Reshaping a nanobody against the ATP synthase epsilon chain

The surface covered by this nanobody lay on the epsilon chain of a Clostridium ATP synthase. It combined strands rich in nonpolar side chains, their neighboring loops, and a helical patch where leucines sat among charged residues.

Target sequence: MNKFKLIVTTPERVLISGEVSRVLCKNAVGEFEILAGHQPYLTATVPTVTRIDDENGESKYLFTSTGLMKVQNNEVTFCVNSAEWPEEIDEARAMNAKQRAEERLKNKTDELDEKRAKLALARAMSRLKLKEM

Starting nanobody: QVQLQESGGGLVQPGGSLRLSCAASGTITLSPLSGWYRQAPGKERELVASIFFVPITAYAESVEGRFTISRDNVKNTLYLQMNSLKPEDTAMYYCRDFELTSWGQGTQVTVSS

The predicted pose of the binder on its target:
């Protein structure tokens, strides 16, 4: 199995540091995939459920928020505001965050508030999706 | 209407330097994740430099070592220092805050002999 080094971090901790065979993630254009030997690439990411296949091809999933991914020299560095494994997600809190974001969108006061509410909604929905998987 | 205003572009010889600036208009504070994109004629926009909560920066391979991104939180301004400019750096340059939905006018950088 062709492999590359993946490092996933937040300001507080390192969630992944090791060899993997695939990363599936999302940016403003859509879903994208990194495999071994990928050309140099730099992108900002959006909230999503990130899929990581380990060196044996087994899939793991985590929530990743807004972040930055750099691919170079068969190494991927992925820095995010927050990231959570499924067991770390408080489903009730994520549901409450979803409801708050939906209410903000109904009662939006300006364009910036709407955009921030949409981002908060994306985070909450991604967390909930991960729990359902 | 929230807009980012890019400035500092121009015509420069190969090997030259330019400093781009990006100021937010109105009451907008730039988010922790912001960066500079560029778009050459006939090509897609590409992220060339980014800054992510202090002190993380990242650069596209094609500009690493030559470009430096920085941020002045007091002035709410993002900068891109471009040194050792090459003809392939010729492009329209845009700054972006991830929370914004639209692109500004950009600032043209032209590197020619």
């Amino acid at each position: 199995m062709n492999k590359f080094k993946l490092i996933v971090t937040t300001p507080e901790r390192v969630l992944i540091s090791g060899e993997v065979s695939r990363v599936l993630c999302k940016n403003a254009v859509g879903e994208f995939e990194i495999l071994a030997g990928h050309q140099p690439y730099l992108t900002a990411t959006v909230p999503t459920v990130t899929r990581i296949d380990d060196e044996n091809g087994e899939s793991k999933y985590l929530f990743t928020s807004t972040g930055l991914m750099k691919v170079q020299n068969n190494e991927v560095t992925f820095c995010v505001n927050s990231a959570e494994w499924p067991e770390e997600i408080d489903e009730a809190r994520a549901m409450n965050a979803k409801q708050r974001a939906e209410e903000r969108l109904k009662n939006k006061t300006d364009e910036l508030d709407e955009k921030r509410a949409k981002l908060a909604l994306a985070r909450a929905m991604s967390r909930l999706k991960l729990k359902e998987m | 209407q929230v807009q980012l205003q890019e400035s500092g572009g121009g015509l420069v010889q190969p090997g030259g330097s330019l400093r781009l600036s990006c100021a937010a208009s109105g009451t907008i504070t730039l988010s922790p994740l912001s960066g500079w994109y560029r778009q050459a004629p006939g090509k897609e926009r590409e992220l060339v430099a980014s800054i992510f909560f202090v002190p993380i920066t990242a650069y596209a391979e094609s500009v690493e070592g030559r470009f430096t991104i920085s941020r002045d939180n007091v002035k709410n301004t993002l900068y891109l220092q471009m040194n050792s400019l090459k003809p392939e750096d010729t492009a329209m340059y845009y700054c972006r805050d991830f929370e914004l939905t639209s692109w500004g006018q950009g600032t043209q950088v032209t590197v020619s002999s």

Every structure and binding effect here, however believable, was computed and not measured. Numbering runs sequentially along each chain, with no antibody scheme. A script chose the substitutions, always in the nanobody, and each design was compared with the best so far, called the reference.

1. I28E+A58L changed a CDR1 isoleucine resting on target L112 and a CDR2 alanine that only grazed target L42, L68 and K70. The pair was predicted to be very helpful and became the reference. E28 kept L112 and added a salt bridge to target R116, while L58 packed against L42 and K70. Either the charge pairing or the fuller packing could have been responsible.

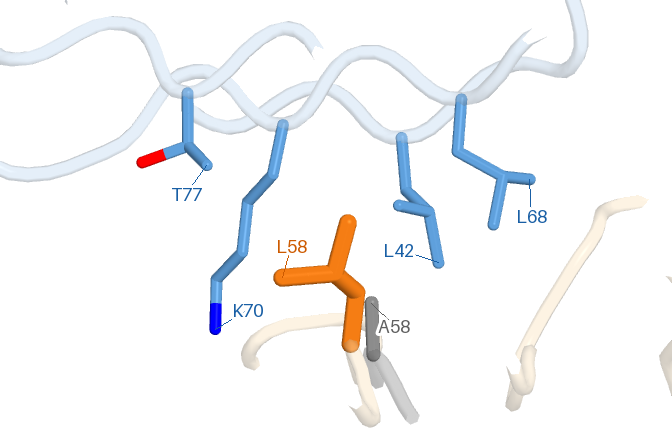
A58L beside target L42, L68, K70 and T77, with the old side chain gray, the new one orange and target residues blue. Here and below, any dashes link polar atoms that lie close in one sampled model; the text goes by what most predictions agree on, which may be fewer bonds.

2. T101D replaced a CDR3 threonine at the fringe of target K115. The prediction was harmful. D101 made a backbone hydrogen bond to K115 but no salt bridge, and nanobody S102 lost its own bond to that lysine. The added charge apparently found no partner.

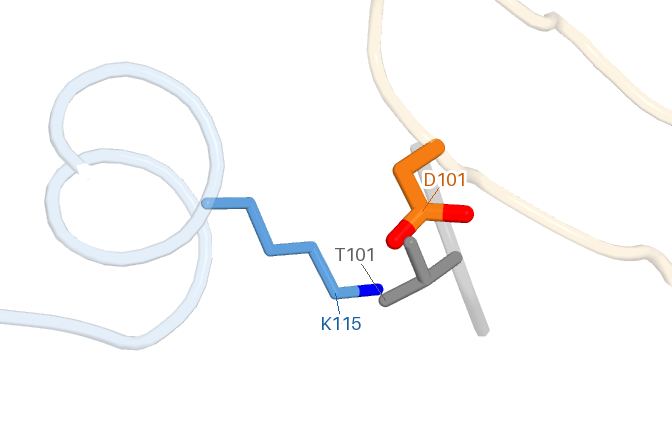
T101D beside target K115.

3. F53N+I56L+L100H altered two CDR2 residues, one lying on target P11 and one skimming C79, plus a CDR3 leucine on target L112. Together they were predicted to be very harmful. N53 still met P11 and L56 packed on C79, but H100 left L112. Trading two hydrophobic side chains for polar ones may have outweighed any gain.

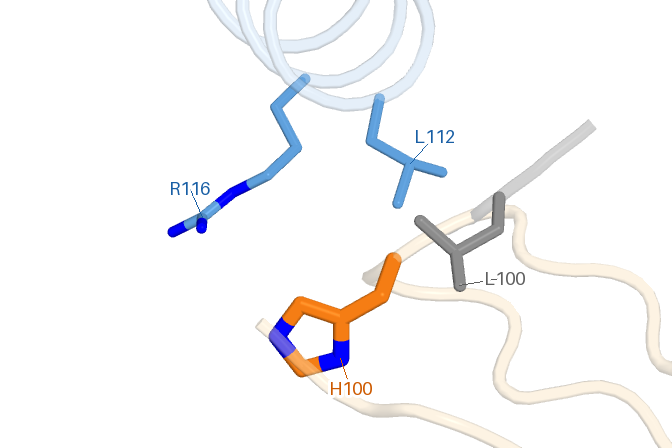
L100H with target L112 and R116.

4. In L33N+L58Q+Y59S, the CDR1 leucine had covered target T66 and L68, L58 had met L42 and K70, and Y59 had bonded to K70 through backbone. This was predicted to be severely harmful, and no reliable binding pose emerged. Polar amides were probably poor replacements for leucines over such a greasy surface.

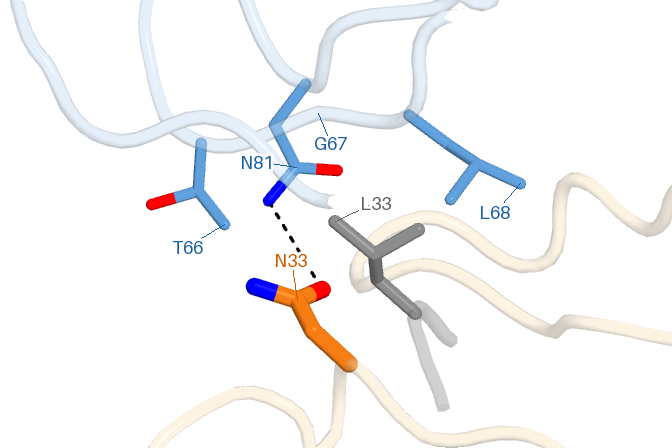
L33N near target T66, G67, L68 and N81.

5. L58F alone put an aromatic ring where leucine had touched target L42 and K70. It was predicted to be strongly harmful. F58 reached target L68, K70, T77 and C79, but nanobody L33 lost T66 and framework L47 lost T43. The ring seemed to shift the fit at its neighbors' expense.

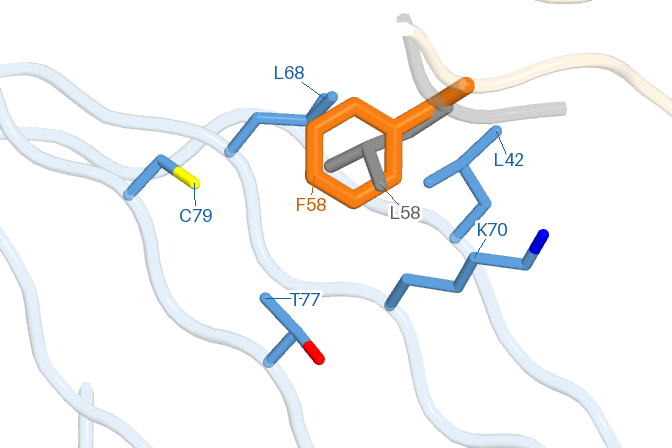
L58F among target L42, L68, K70, T77 and C79.

6. S50Y+Y59H exchanged a CDR2 serine against target L68 and the tyrosine with the backbone bond to target K70. The predicted effect was very harmful, leaving no trustworthy pose. Tyrosine may have been too large for the serine's space, although the histidine could also have contributed.

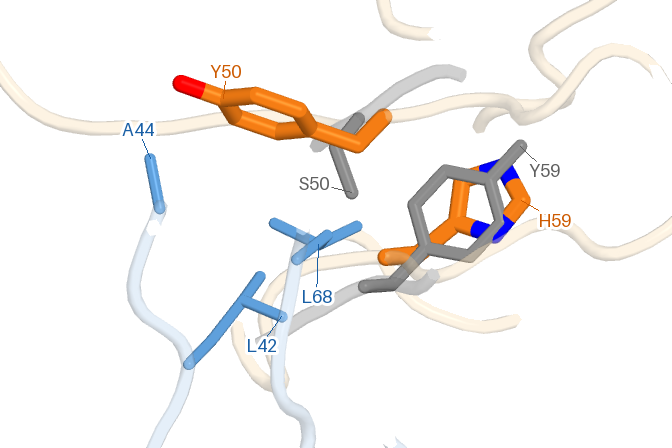
S50Y+Y59H near target L42, A44 and L68.

7. F52L+S102G removed a CDR2 ring spanning target P11, C79, V80 and N81, along with a CDR3 serine hydrogen-bonded to target K115. The combination was predicted to be highly harmful. L52 touched just L68 and C79, and G102 made no lasting contact. Leucine plausibly covered the ring's broad footprint poorly.

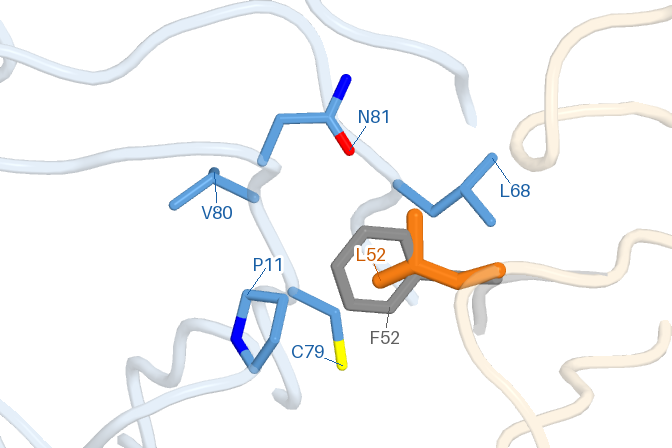
F52L with target P11, L68, C79, V80 and N81.

8. E28R+L100K+T101S reversed the charge paired with target R116, replaced a leucine on target L112, and trimmed the threonine near K115. The set came out as harmful in the prediction. R28 held no stable contact, K100 stayed on L112, and S101 remained peripheral. Target K115 and R116 may have repelled the added positive charges.

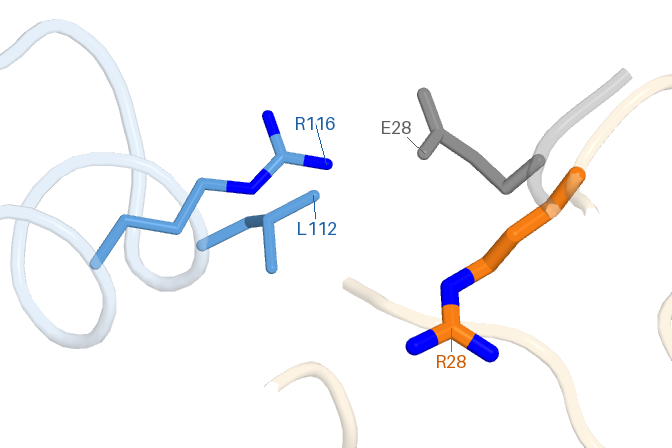
E28R near target L112 and R116.

9. E28Y+T57A+F98I changed the glutamate on target L112 and R116, a CDR2 threonine without stable contacts, and a CDR3 phenylalanine on target A44 and L68. This design was predicted to be helpful and became the reference. Y28 packed on L112, I98 kept A44, A57 stayed clear, and nanobody E99 gained target V46. Credit could not be divided, but the salt bridge was evidently dispensable.

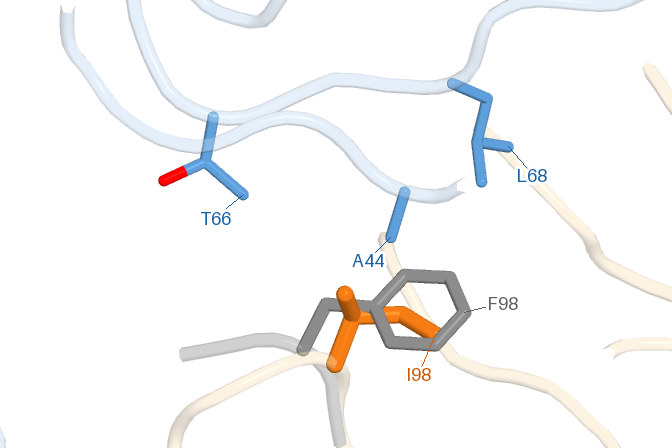
F98I beside target A44, T66 and L68.

10. L33Y+E99Y+T101Q enlarged residues that had touched target T66, G67 and L68 (L33), V46 (E99) and, faintly, K115 (T101). The result was predicted to be very harmful, with no dependable pose. Crowding from the two tyrosines was one possible cause.

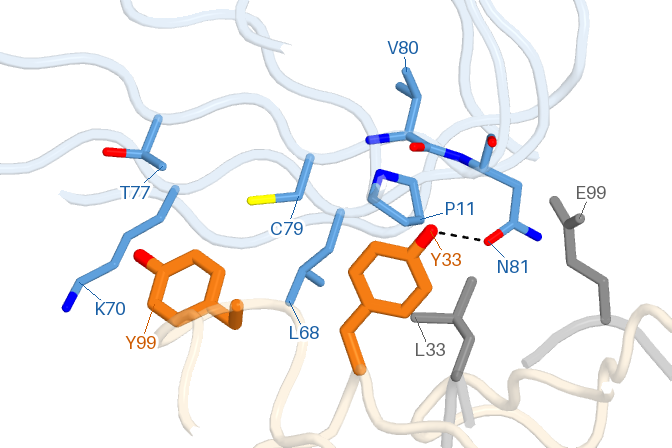
L33Y+E99Y with target residues including P11, L68, C79 and N81.

11. Y28L swapped only the tyrosine lying on target L112. Leucine was predicted to be harmful here. It lost L112 and merely brushed target R116, while nanobody E99 lost V46 and S102 lost a hydrogen bond to E111. Hydrophobicity alone seemed insufficient, and tyrosine's shape probably suited this spot better.

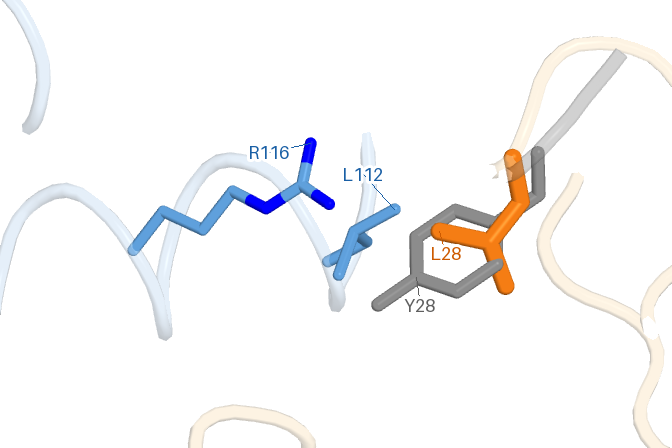
Y28L beside target L112 and R116.

12. L58I+Y59S+T101A varied the leucine on target L42, L68 and K70, the tyrosine bonded to K70, and the threonine bordering K115. They were predicted to be harmless, with no real change, so the reference stayed. I58 kept all three partners, S59 kept the backbone bond, and A101 made one to K115. Backbone bonds need no particular side chain, which may explain the tolerance.

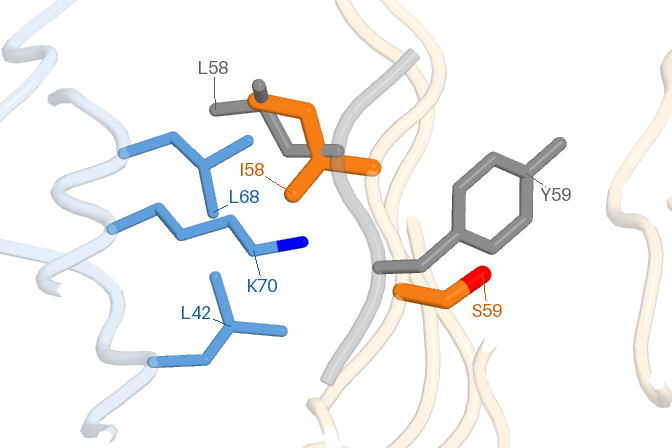
L58I+Y59S against target L42, L68 and K70.

13. I51W+F52L+T101W replaced a CDR2 isoleucine grazing target L68, the ring over target P11, L68 and C79 to N81, and the threonine near K115. The prediction was severely harmful, and no convincing pose was found. Two bulky tryptophans, the missing ring, or both could have spoiled the fit.

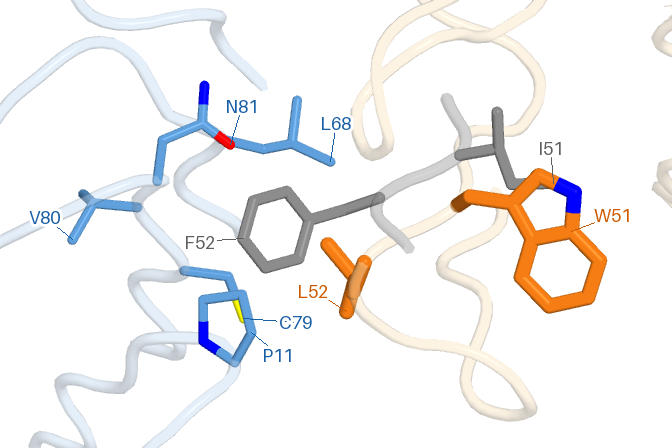
I51W+F52L near target P11, L68, C79, V80 and N81.

14. S50K+F52M+L58I changed three CDR2 residues that all touched target L68. The trio was predicted to be very harmful and gave no credible pose. Since I58 had been tolerated in design 12, suspicion fell on the long, charged lysine and the loss of F52.

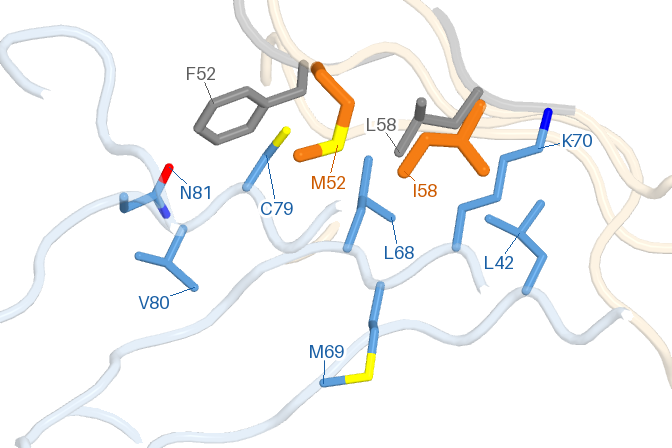
F52M+L58I laid onto the reference's pose, with target residues including L42, L68, K70 and C79.

15. I51M alone replaced the isoleucine at the edge of target L68. It was predicted to be helpful and was carried forward as the reference. M51 hardly touched L68 either, and nanobody F52, I98 and S102 each lost a contact. The contacts did not explain the gain; an effect on CDR2's shape was conceivable.

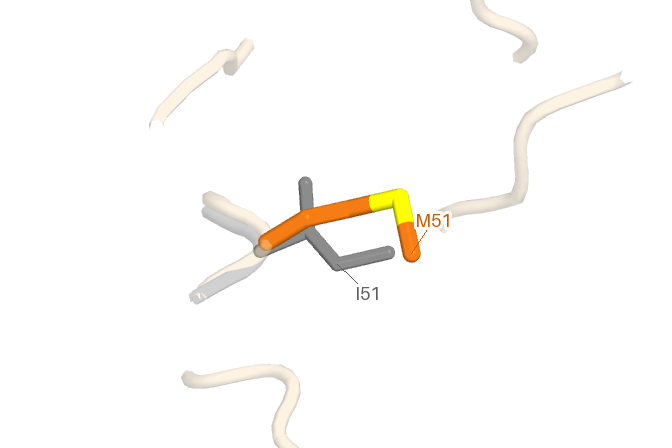
I51M, with no target residue close enough to draw.

16. L33V+F52L shrank the leucine on target T66 and L68 and the ring on target P11, C79 and V80. These were predicted to be harmful. V33 kept only T66, and L52 left P11 while gaining G67 and L68. A new salt bridge from nanobody E99 to target R116 apparently could not offset the altered packing.

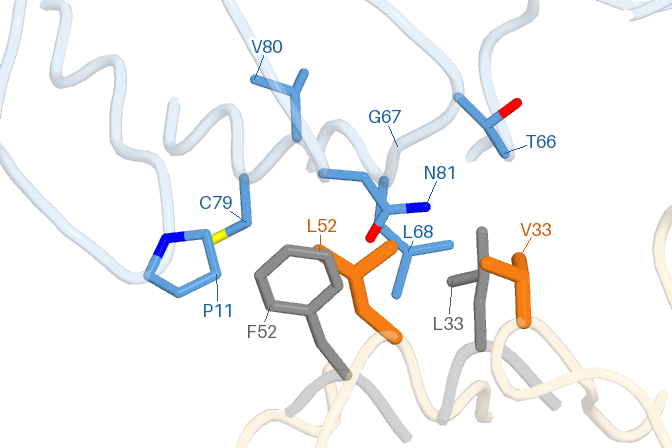
L33V+F52L with target residues including P11, T66, L68 and C79.

17. S50G+I98G stripped the side chains from the serine on target L68 and an isoleucine lightly touching target A44 and L68. The predicted effect was harmful. Both glycines made only glancing contact, and nanobody F52 lost P11 while L100 lost L119. Thinner packing or looser loops may have been the cause.

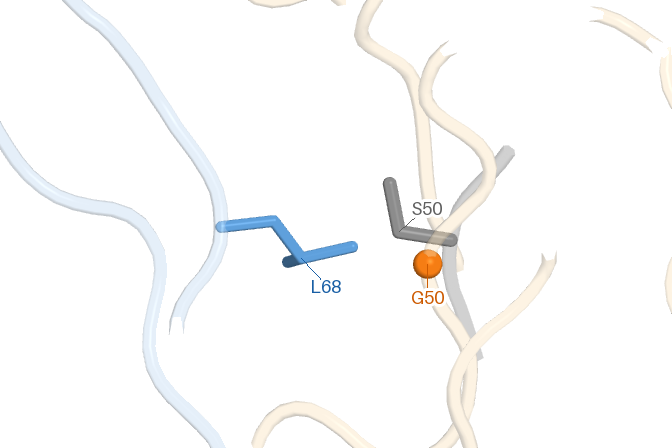
S50G beside target L68.

The best design overall was design 15, carrying I28Y+I51M+T57A+A58L+F98I. It had a confidently modelled interface and was predicted to be a large improvement on the start.

Final nanobody: QVQLQESGGGLVQPGGSLRLSCAASGTYTLSPLSGWYRQAPGKERELVASMFFVPIALYAESVEGRFTISRDNVKNTLYLQMNSLKPEDTAMYYCRDIELTSWGQGTQVTVSS

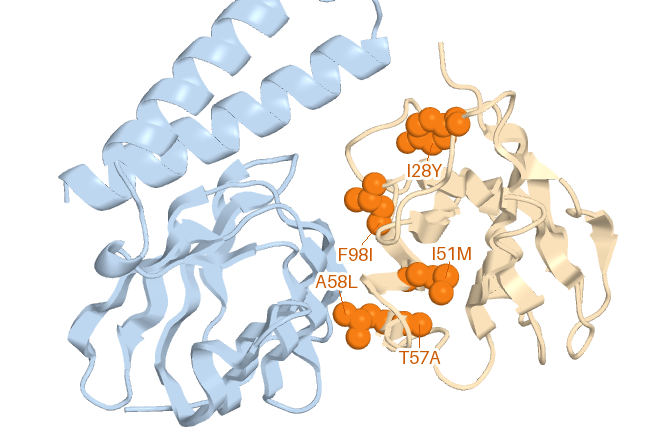
The final complex, with the target pale blue, the nanobody pale orange and side chains that differ from the start as orange spheres.

The predictions favored close, mostly nonpolar packing across the target's strands. Nanobody L33 covered target T66 and L68, L47 covered L42 and T43, S50 fitted against L68, and F52 spanned P11, C79 and V80. Every design that changed position 33, 50 or 52 fared worse, though each carried other substitutions too. Position 58 suited a medium aliphatic side chain, leucine or probably isoleucine, and methionine beat isoleucine at 51.

On the helical patch, the predictions favored tyrosine at 28 against target L112, with L100 resting on L119. Polar links completed the interface: nanobody E64 to target K70 and Q72, S102 to E111, and backbone bonds from positions 59 and 101 to K70 and K115. The changes to avoid were phenylalanine at 58, leucine at 28 and aspartate at 101, and, less certainly, bulk or glycine at 50, losing the ring at 52, and added positive charge near target K115 and R116.